The starting design was a nanobody set against a largely helical site on a TIGR02444 family protein from Gammaproteobacteria. Its CDR3 loop made most of the contacts, while CDR2 lay near the target's N-terminus. All structures and binding effects described here were predictions from computer models, not measurements.

Target sequence: MNLWEFSLSVYGKSGVPDACLTLQNSHGLDVNLVLFCLWLATDSRCLAGAEVEEAIALSNAWRQKMISPLRALRTEMKEWPSEESVSAFSRRTDFEELRNKVKAVELEAERWQQQMLTSLVGRSQTSEDNNLRGFSASLDLIAAQSKSCERAWNESIVFIADAHSDDFGKKVRSVLSPFQSNR

Starting nanobody: QVQLVESGGGSVQPGESLRLSCQASGRLDEFNIMAWYRQAPGKQRELVARITSGGIPDYGDSAWGRFTISRDNTRNTVYLQMTSLNVEDTAVYYCNGMKIDSLSEPSATHYWGRGTQVTVSS

Predicted starting complex, target first:
């Protein structure tokens, strides 16, 4: 299962979209980076810290240049058609169809971010991560970019891991447990 | 707007099989996740099966081991093959298509068919 298929498989399950929204909006985490770390962890793999920093840097650049502007555009398009704008478009449904195309391009840009991340894995040496300590360390590097309180995101990440499988959810919960904390 | 139209419902006896079809009026590959739901009288709508655009299926508890979801993007059709039907499978079956706007700021649009009746009676 590749990263994109993994992402769709968990996203389609009840509660996972809300967990992803919480990671992004309440904790400032890049959901595609979180999904990438989870995906490697499903195969007991992790990247070294230097490769995780590279993944963060390329993700930030791509999001800034492509994803964020597309998201801003589709948000503006939701608010843009005034009464005057409606007369310029033959029907509101025609404008909504155009906005749907922008949404589709935004999602494809997220898919491209994931392709760049998997290409990084393809040209890197991954480490074995049976105890998920590498996964936990990778999350700490991603969270260093965040303004959120540390480890407040654990419940959302465990929720996504549970959506993959009960066994994987148990492993992720174990490494992120408060009494085993942050490592 | 994209429309989803179910067919293949009907009345069968316990132990028999049915195949439901869901035809999309637009491109099926625009949906990231396709699903079948069902609603029996007096019950809440429940997930039967779903399938990603990459062909990864997932099944609700009631369907596990008996039903198969499949997706044919060239025919713009999703199928639900139902086997070993019993009276508890009597319900209206609904096709659902999900277009994901973003994984990181999730907003999704659901498209629903009108449903097709499946009746299992002895």

Residues are numbered sequentially along each chain, not by an antibody scheme. Every change was made in the nanobody, on the best design so far, called the template.

The first candidate was p.Thr52Leu/p.Ser104Gly/p.Glu105Val. In CDR2, Thr52 had rested on target Leu8 and Ser9. In CDR3, Ser104 had touched target Val31 and hydrogen-bonded to target Arg71, against which Glu105 also lay. The candidate was predicted to bind much more weakly, and no reliable pose emerged. Removing two polar side chains beside an arginine may have been costly, but the three changes could not be separated.

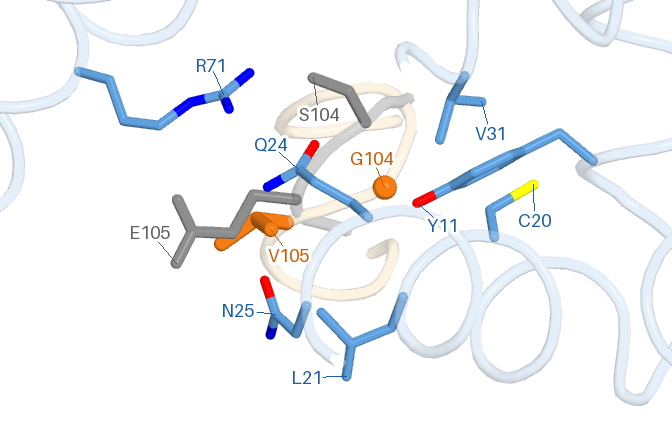
The p.Ser104Gly/p.Glu105Val site near target Val31 and Arg71, with old side chains gray, new ones orange and target residues blue. The close-ups each come from a single predicted structure, whose polar contacts are dashed; the text goes by what most predictions agree on, which may be fewer bonds.

In p.Ile100Leu/p.Ser102Thr, both changes fell in CDR3. Ile100 had packed against target Tyr11 and Leu107, while Ser102 had hydrogen-bonded to target Arg71 and Glu110 and, through its backbone, to Tyr11. The pair came out behind in the prediction, with an uncertain placement. Both changes preserved chemistry but altered branching, suggesting that shape mattered here.

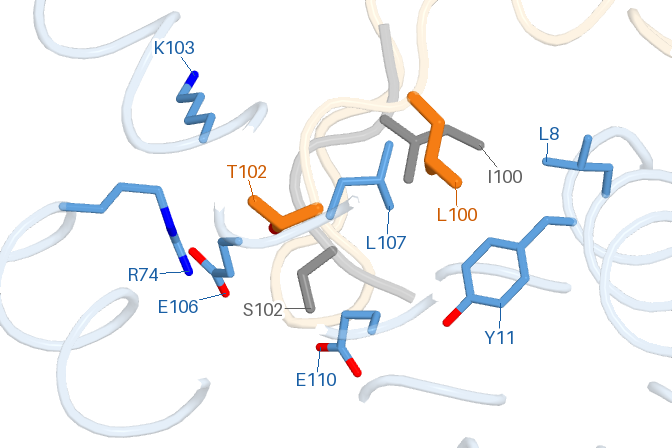
The p.Ile100Leu/p.Ser102Thr changes with target Tyr11, Leu107 and Glu110.

The candidate p.Ser102Gln/p.Leu103Val altered the same serine and its neighbour, Leu103, which had lain against target Trp4 and Tyr11 with a backbone hydrogen bond to target Glu110. It was predicted to destabilize the complex greatly, and its pose was unresolved. Glutamine may have been too long for the serine's niche, or valine too short to reach the aromatic rings.

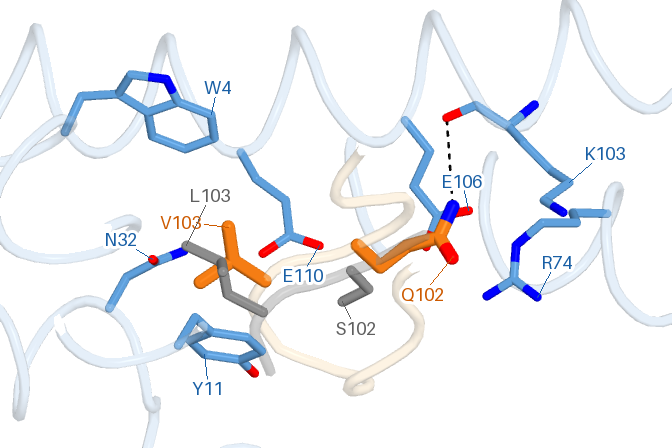
The p.Ser102Gln/p.Leu103Val changes with target Trp4, Tyr11 and Glu110.

On its own, p.Glu105Gln neutralized the glutamate lying against target Arg71. Predicted binding was essentially unchanged, and the template was kept. Gln105 held that contact and added a hydrogen bond to target Asn25, while the nanobody's Ile56 met target Glu5. The negative charge therefore seemed dispensable.

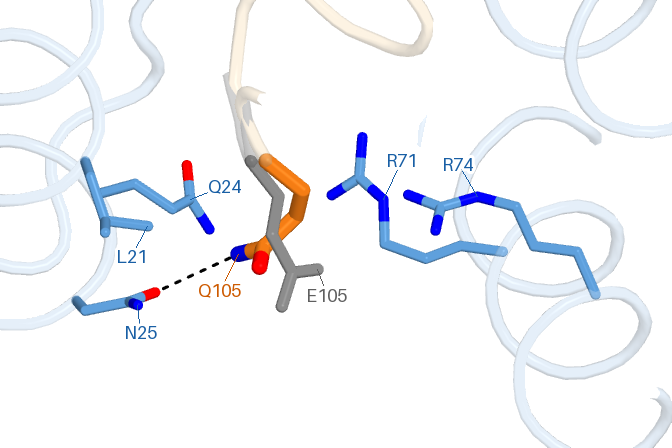
The p.Glu105Gln change with target Asn25, Arg71 and Arg74.

With p.Ile100Ala, the side chain touching target Tyr11 and Leu107 was cut back to a methyl group. The candidate fell far behind in the prediction and could not be placed reliably. This single change suggested that the hydrophobic bulk of isoleucine was needed to cover those two residues.

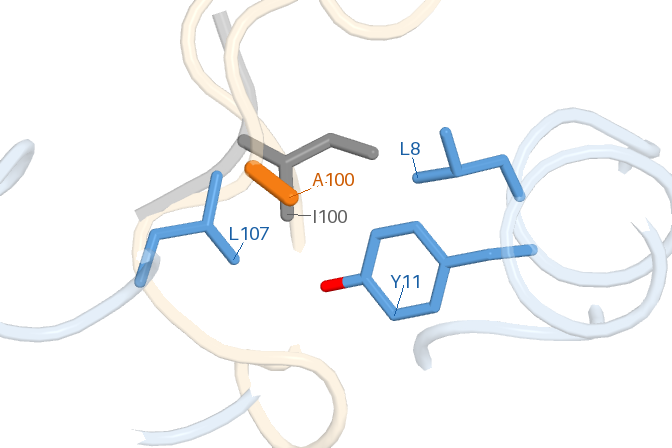
The p.Ile100Ala change with target Leu8, Tyr11 and Leu107.

In CDR1, p.Asn32Val replaced a residue that had only grazed target Leu8 and Leu107. Weaker binding was predicted, without a trustworthy pose. Such faint contacts did not explain the loss, although the position may have preferred a polar residue despite the nearby leucines.

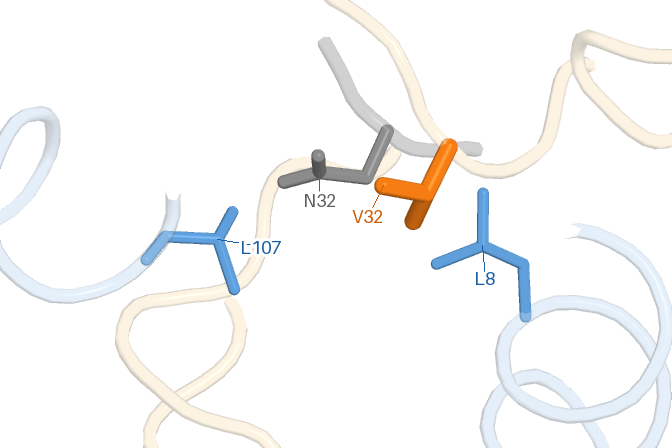
The p.Asn32Val change with target Leu8 and Leu107.

The candidate p.Ile100Arg/p.Asp101Asn changed both the isoleucine on target Tyr11 and Leu107 and the aspartate that formed a salt bridge with target Lys103. The prediction put it far behind the template, with no dependable binding geometry. Placing a charge on a hydrophobic patch and removing an ion pair were both plausible causes.

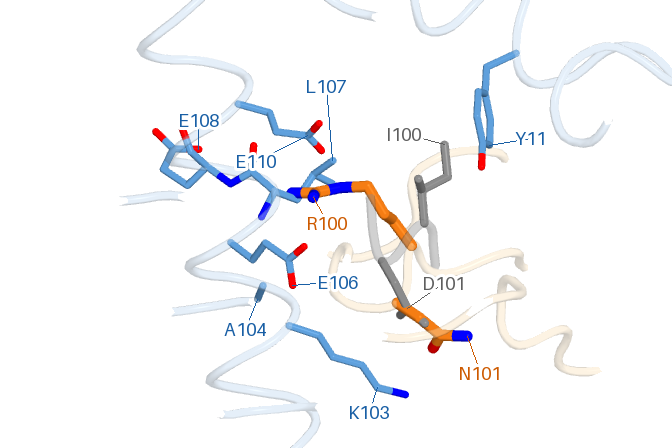
The p.Ile100Arg/p.Asp101Asn variant laid onto the template's pose, with target Tyr11, Lys103 and Leu107.

Next, p.Ile100Leu/p.Asp101Glu/p.Glu105Gln made conservative changes to the residues contacting target Tyr11 and Leu107, Lys103, and Arg71, respectively. Together they were predicted to destabilize the complex. All those contacts survived, including the salt bridge. The nanobody even gained contacts from Ile56 to target Glu5 and from the Leu103 backbone to target Tyr11, so contacts did not explain the outcome. Because Gln105 alone had been neutral, a poorer fit of Leu100 or Glu101 seemed likelier.

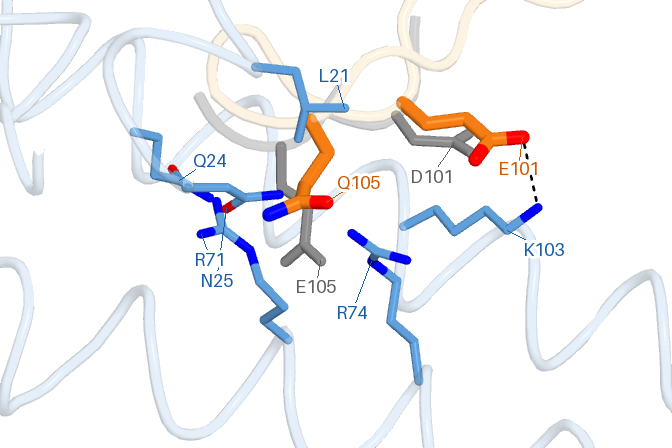
The p.Asp101Glu/p.Glu105Gln changes with target Arg71, Arg74 and Lys103.

In p.Leu103Glu/p.Ser107Ile, the nanobody's leucine had packed on target Trp4 and Tyr11, whereas its serine had scarcely reached Tyr11. This candidate was predicted to bind far more weakly, and its position remained uncertain. A carboxylate would probably have suited the aromatic surface poorly, especially near target Glu110, though the bulkier Ile107 could also have contributed.

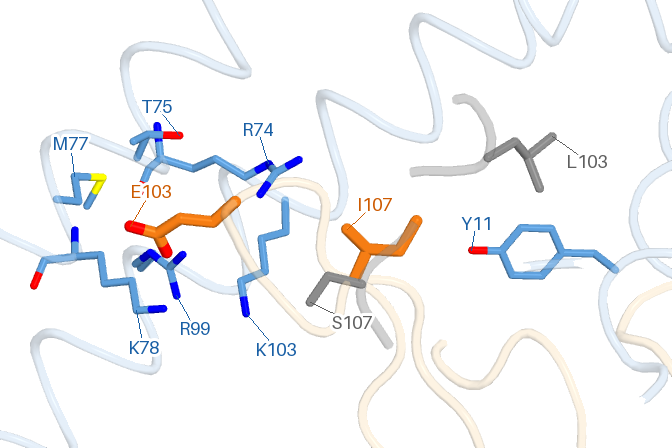
The p.Leu103Glu/p.Ser107Ile variant laid onto the template's pose, with target Tyr11, Arg74 and Lys103.

Further along CDR3, p.Pro106Met replaced a proline resting on target Pro17 and Leu21. The candidate was predicted to bind more tightly and became the template. Met106 kept both contacts and extended to target Tyr11 and Cys20. Elsewhere, the nanobody's Ile56 met target Glu5, and its Ser102 lost the backbone bond to target Tyr11. The long, flexible side chain probably filled this hydrophobic recess more completely than the compact ring had.

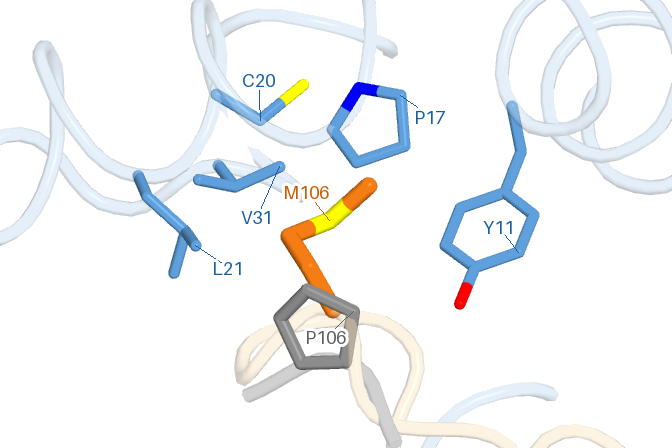
The p.Pro106Met change with target Tyr11, Pro17, Cys20 and Leu21.

That template then received p.Asn32Asp/p.Glu105Gln. Asn32 had brushed target Trp4, Leu8 and Leu107. Glu105 in this model had formed salt bridges with target Arg71 and Arg74, but also sat near the like charge of target Glu106. The pair came out ahead in the prediction and was carried forward. Asp32 formed a salt bridge with target Arg111 and Gln105 hydrogen-bonded to target Arg71, although the nanobody's Thr52, Gly54 and Ile56 lost contacts with target Glu5. The new ion pair, relief of repulsion, or both may have helped; neither change was tested alone on this template.

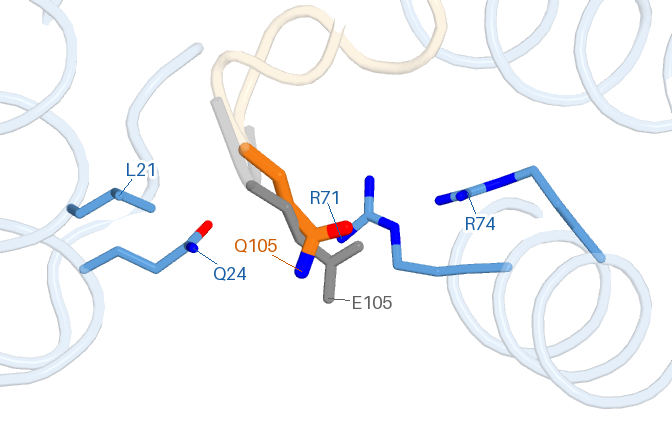
The p.Glu105Gln change with target Gln24, Arg71 and Arg74.

The candidate p.Asp32Arg/p.Arg50Lys/p.Ser102Asp touched all three CDRs. Asp32 had paired with target Arg111, Arg50 had bonded to the backbone of target Leu8 and Tyr11 while lying on Lys13, and Ser102 had linked target Arg71 and Glu110. Predicted binding was much weaker, with no credible pose. Arg32 could have repelled target Arg111, and Asp102 could have repelled target Glu110, while lysine offered fewer hydrogen-bond donors than arginine. No single cause could be assigned.

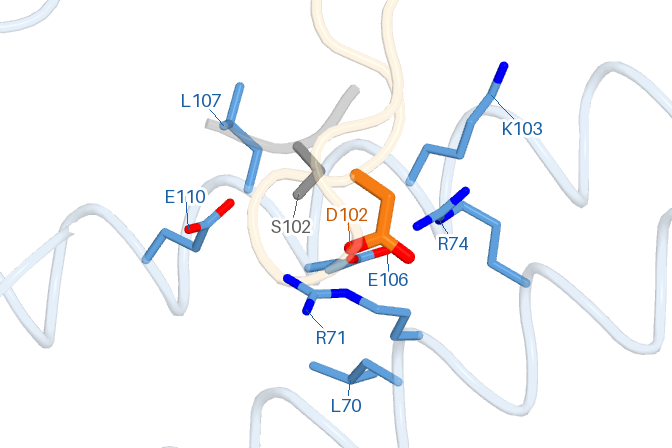
The variant carrying p.Ser102Asp laid onto the template's pose, with target Arg71, Arg74 and Glu110.

In p.Ile56Thr/p.Met98Ile/p.Ala108Ser, the CDR2 isoleucine had made only slight contact with target Met1, and the two CDR3 residues had packed on target Tyr11. The combination was predicted to stabilize the complex and became the template. Thr56 hydrogen-bonded to target Glu5, as did the nanobody's Thr52 and Gly54 backbone once more. Ser108 added a hydrogen bond to target Tyr11, which Ile98 hardly reached. The two new hydroxyls offered a plausible explanation, but their contributions were not isolated.

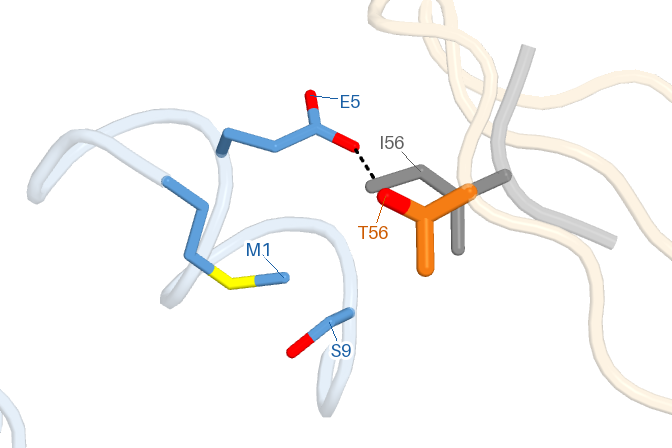
The p.Ile56Thr change with target Met1, Glu5 and Ser9.

With p.Asp101Gly, the side chain paired with target Lys103 was removed entirely. A large destabilization of the complex was predicted, and the pose became unreliable. Loss of the salt bridge probably mattered, though glycine could also have loosened the loop.

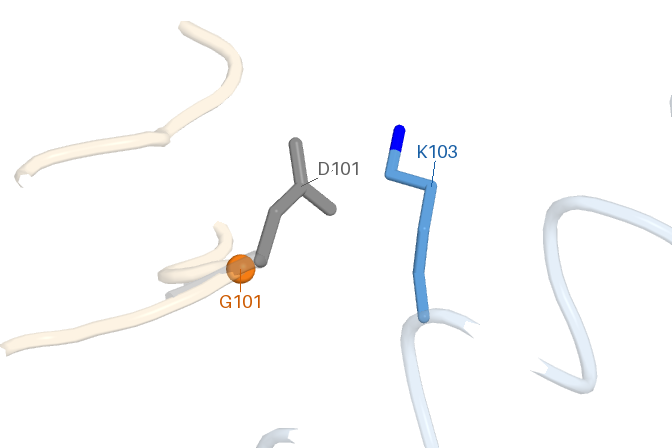
The p.Asp101Gly change with target Lys103.

The change p.Ile33Val shortened a CDR1 residue that had packed on target Tyr11. It came out behind in the prediction. Val33 no longer reached the tyrosine and only skimmed target Leu8. The nanobody's Arg50 gained a bond to the backbone of target Ser9 but approached the positive charge of target Lys13. One methylene group apparently helped maintain the packing around the tyrosine.

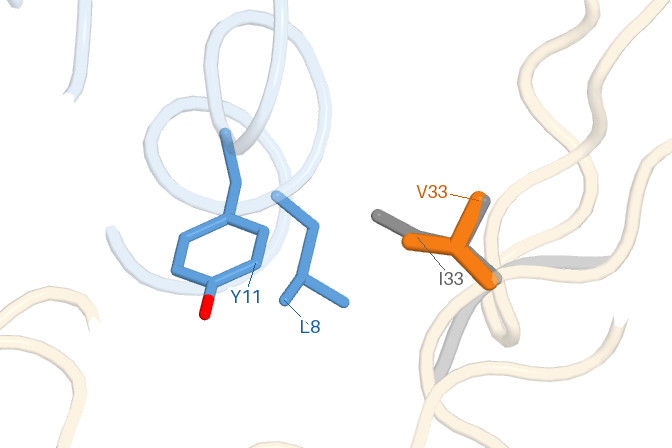
The p.Ile33Val change with target Leu8 and Tyr11.

The best design overall therefore carried p.Asn32Asp/p.Ile56Thr/p.Met98Ile/p.Glu105Gln/p.Pro106Met/p.Ala108Ser. It was predicted to bind much more tightly than the starting nanobody, with a confidently modelled interface.

Final nanobody: QVQLVESGGGSVQPGESLRLSCQASGRLDEFDIMAWYRQAPGKQRELVARITSGGTPDYGDSAWGRFTISRDNTRNTVYLQMTSLNVEDTAVYYCNGIKIDSLSQMSSTHYWGRGTQVTVSS

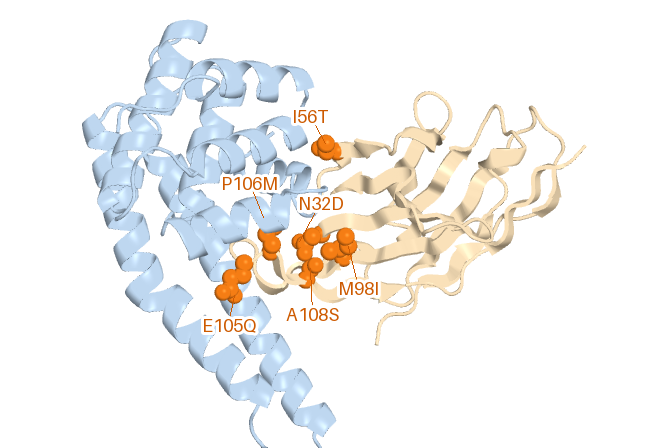
The whole final complex, with the target pale blue, the nanobody pale orange and side chains differing from the start as orange spheres.

Overall, the predictions favored close hydrophobic packing around target Tyr11, supplied by the nanobody's Ile33, Ile100, Leu103 and Met106. Ile100 also covered target Leu107, Leu103 reached target Trp4, and the long Met106 extended to target Pro17 and Cys20.

Around that core, the favored design placed matched polar groups: Asp101 against target Lys103, the small Ser102 and Ser104 between target Arg71 and Glu110, and Gln105 beside target Arg71 and Arg74. The hydroxyls of Thr52 and Thr56 met target Glu5, Ser108 bonded to target Tyr11, and Arg50 held the target's backbone. A polar residue seemed preferable at nanobody position 32, although the Asp32 salt bridge was not among the final model's contacts.

The predictions argued against shortening the nanobody's Ile33 or Ile100, removing its Asp101 side chain, or putting valine at position 32. Less certainly, because these changes came in combinations, they disfavored charges at nanobody positions 100 and 103, larger residues at 102, and even conservative reshaping at 100 and 101.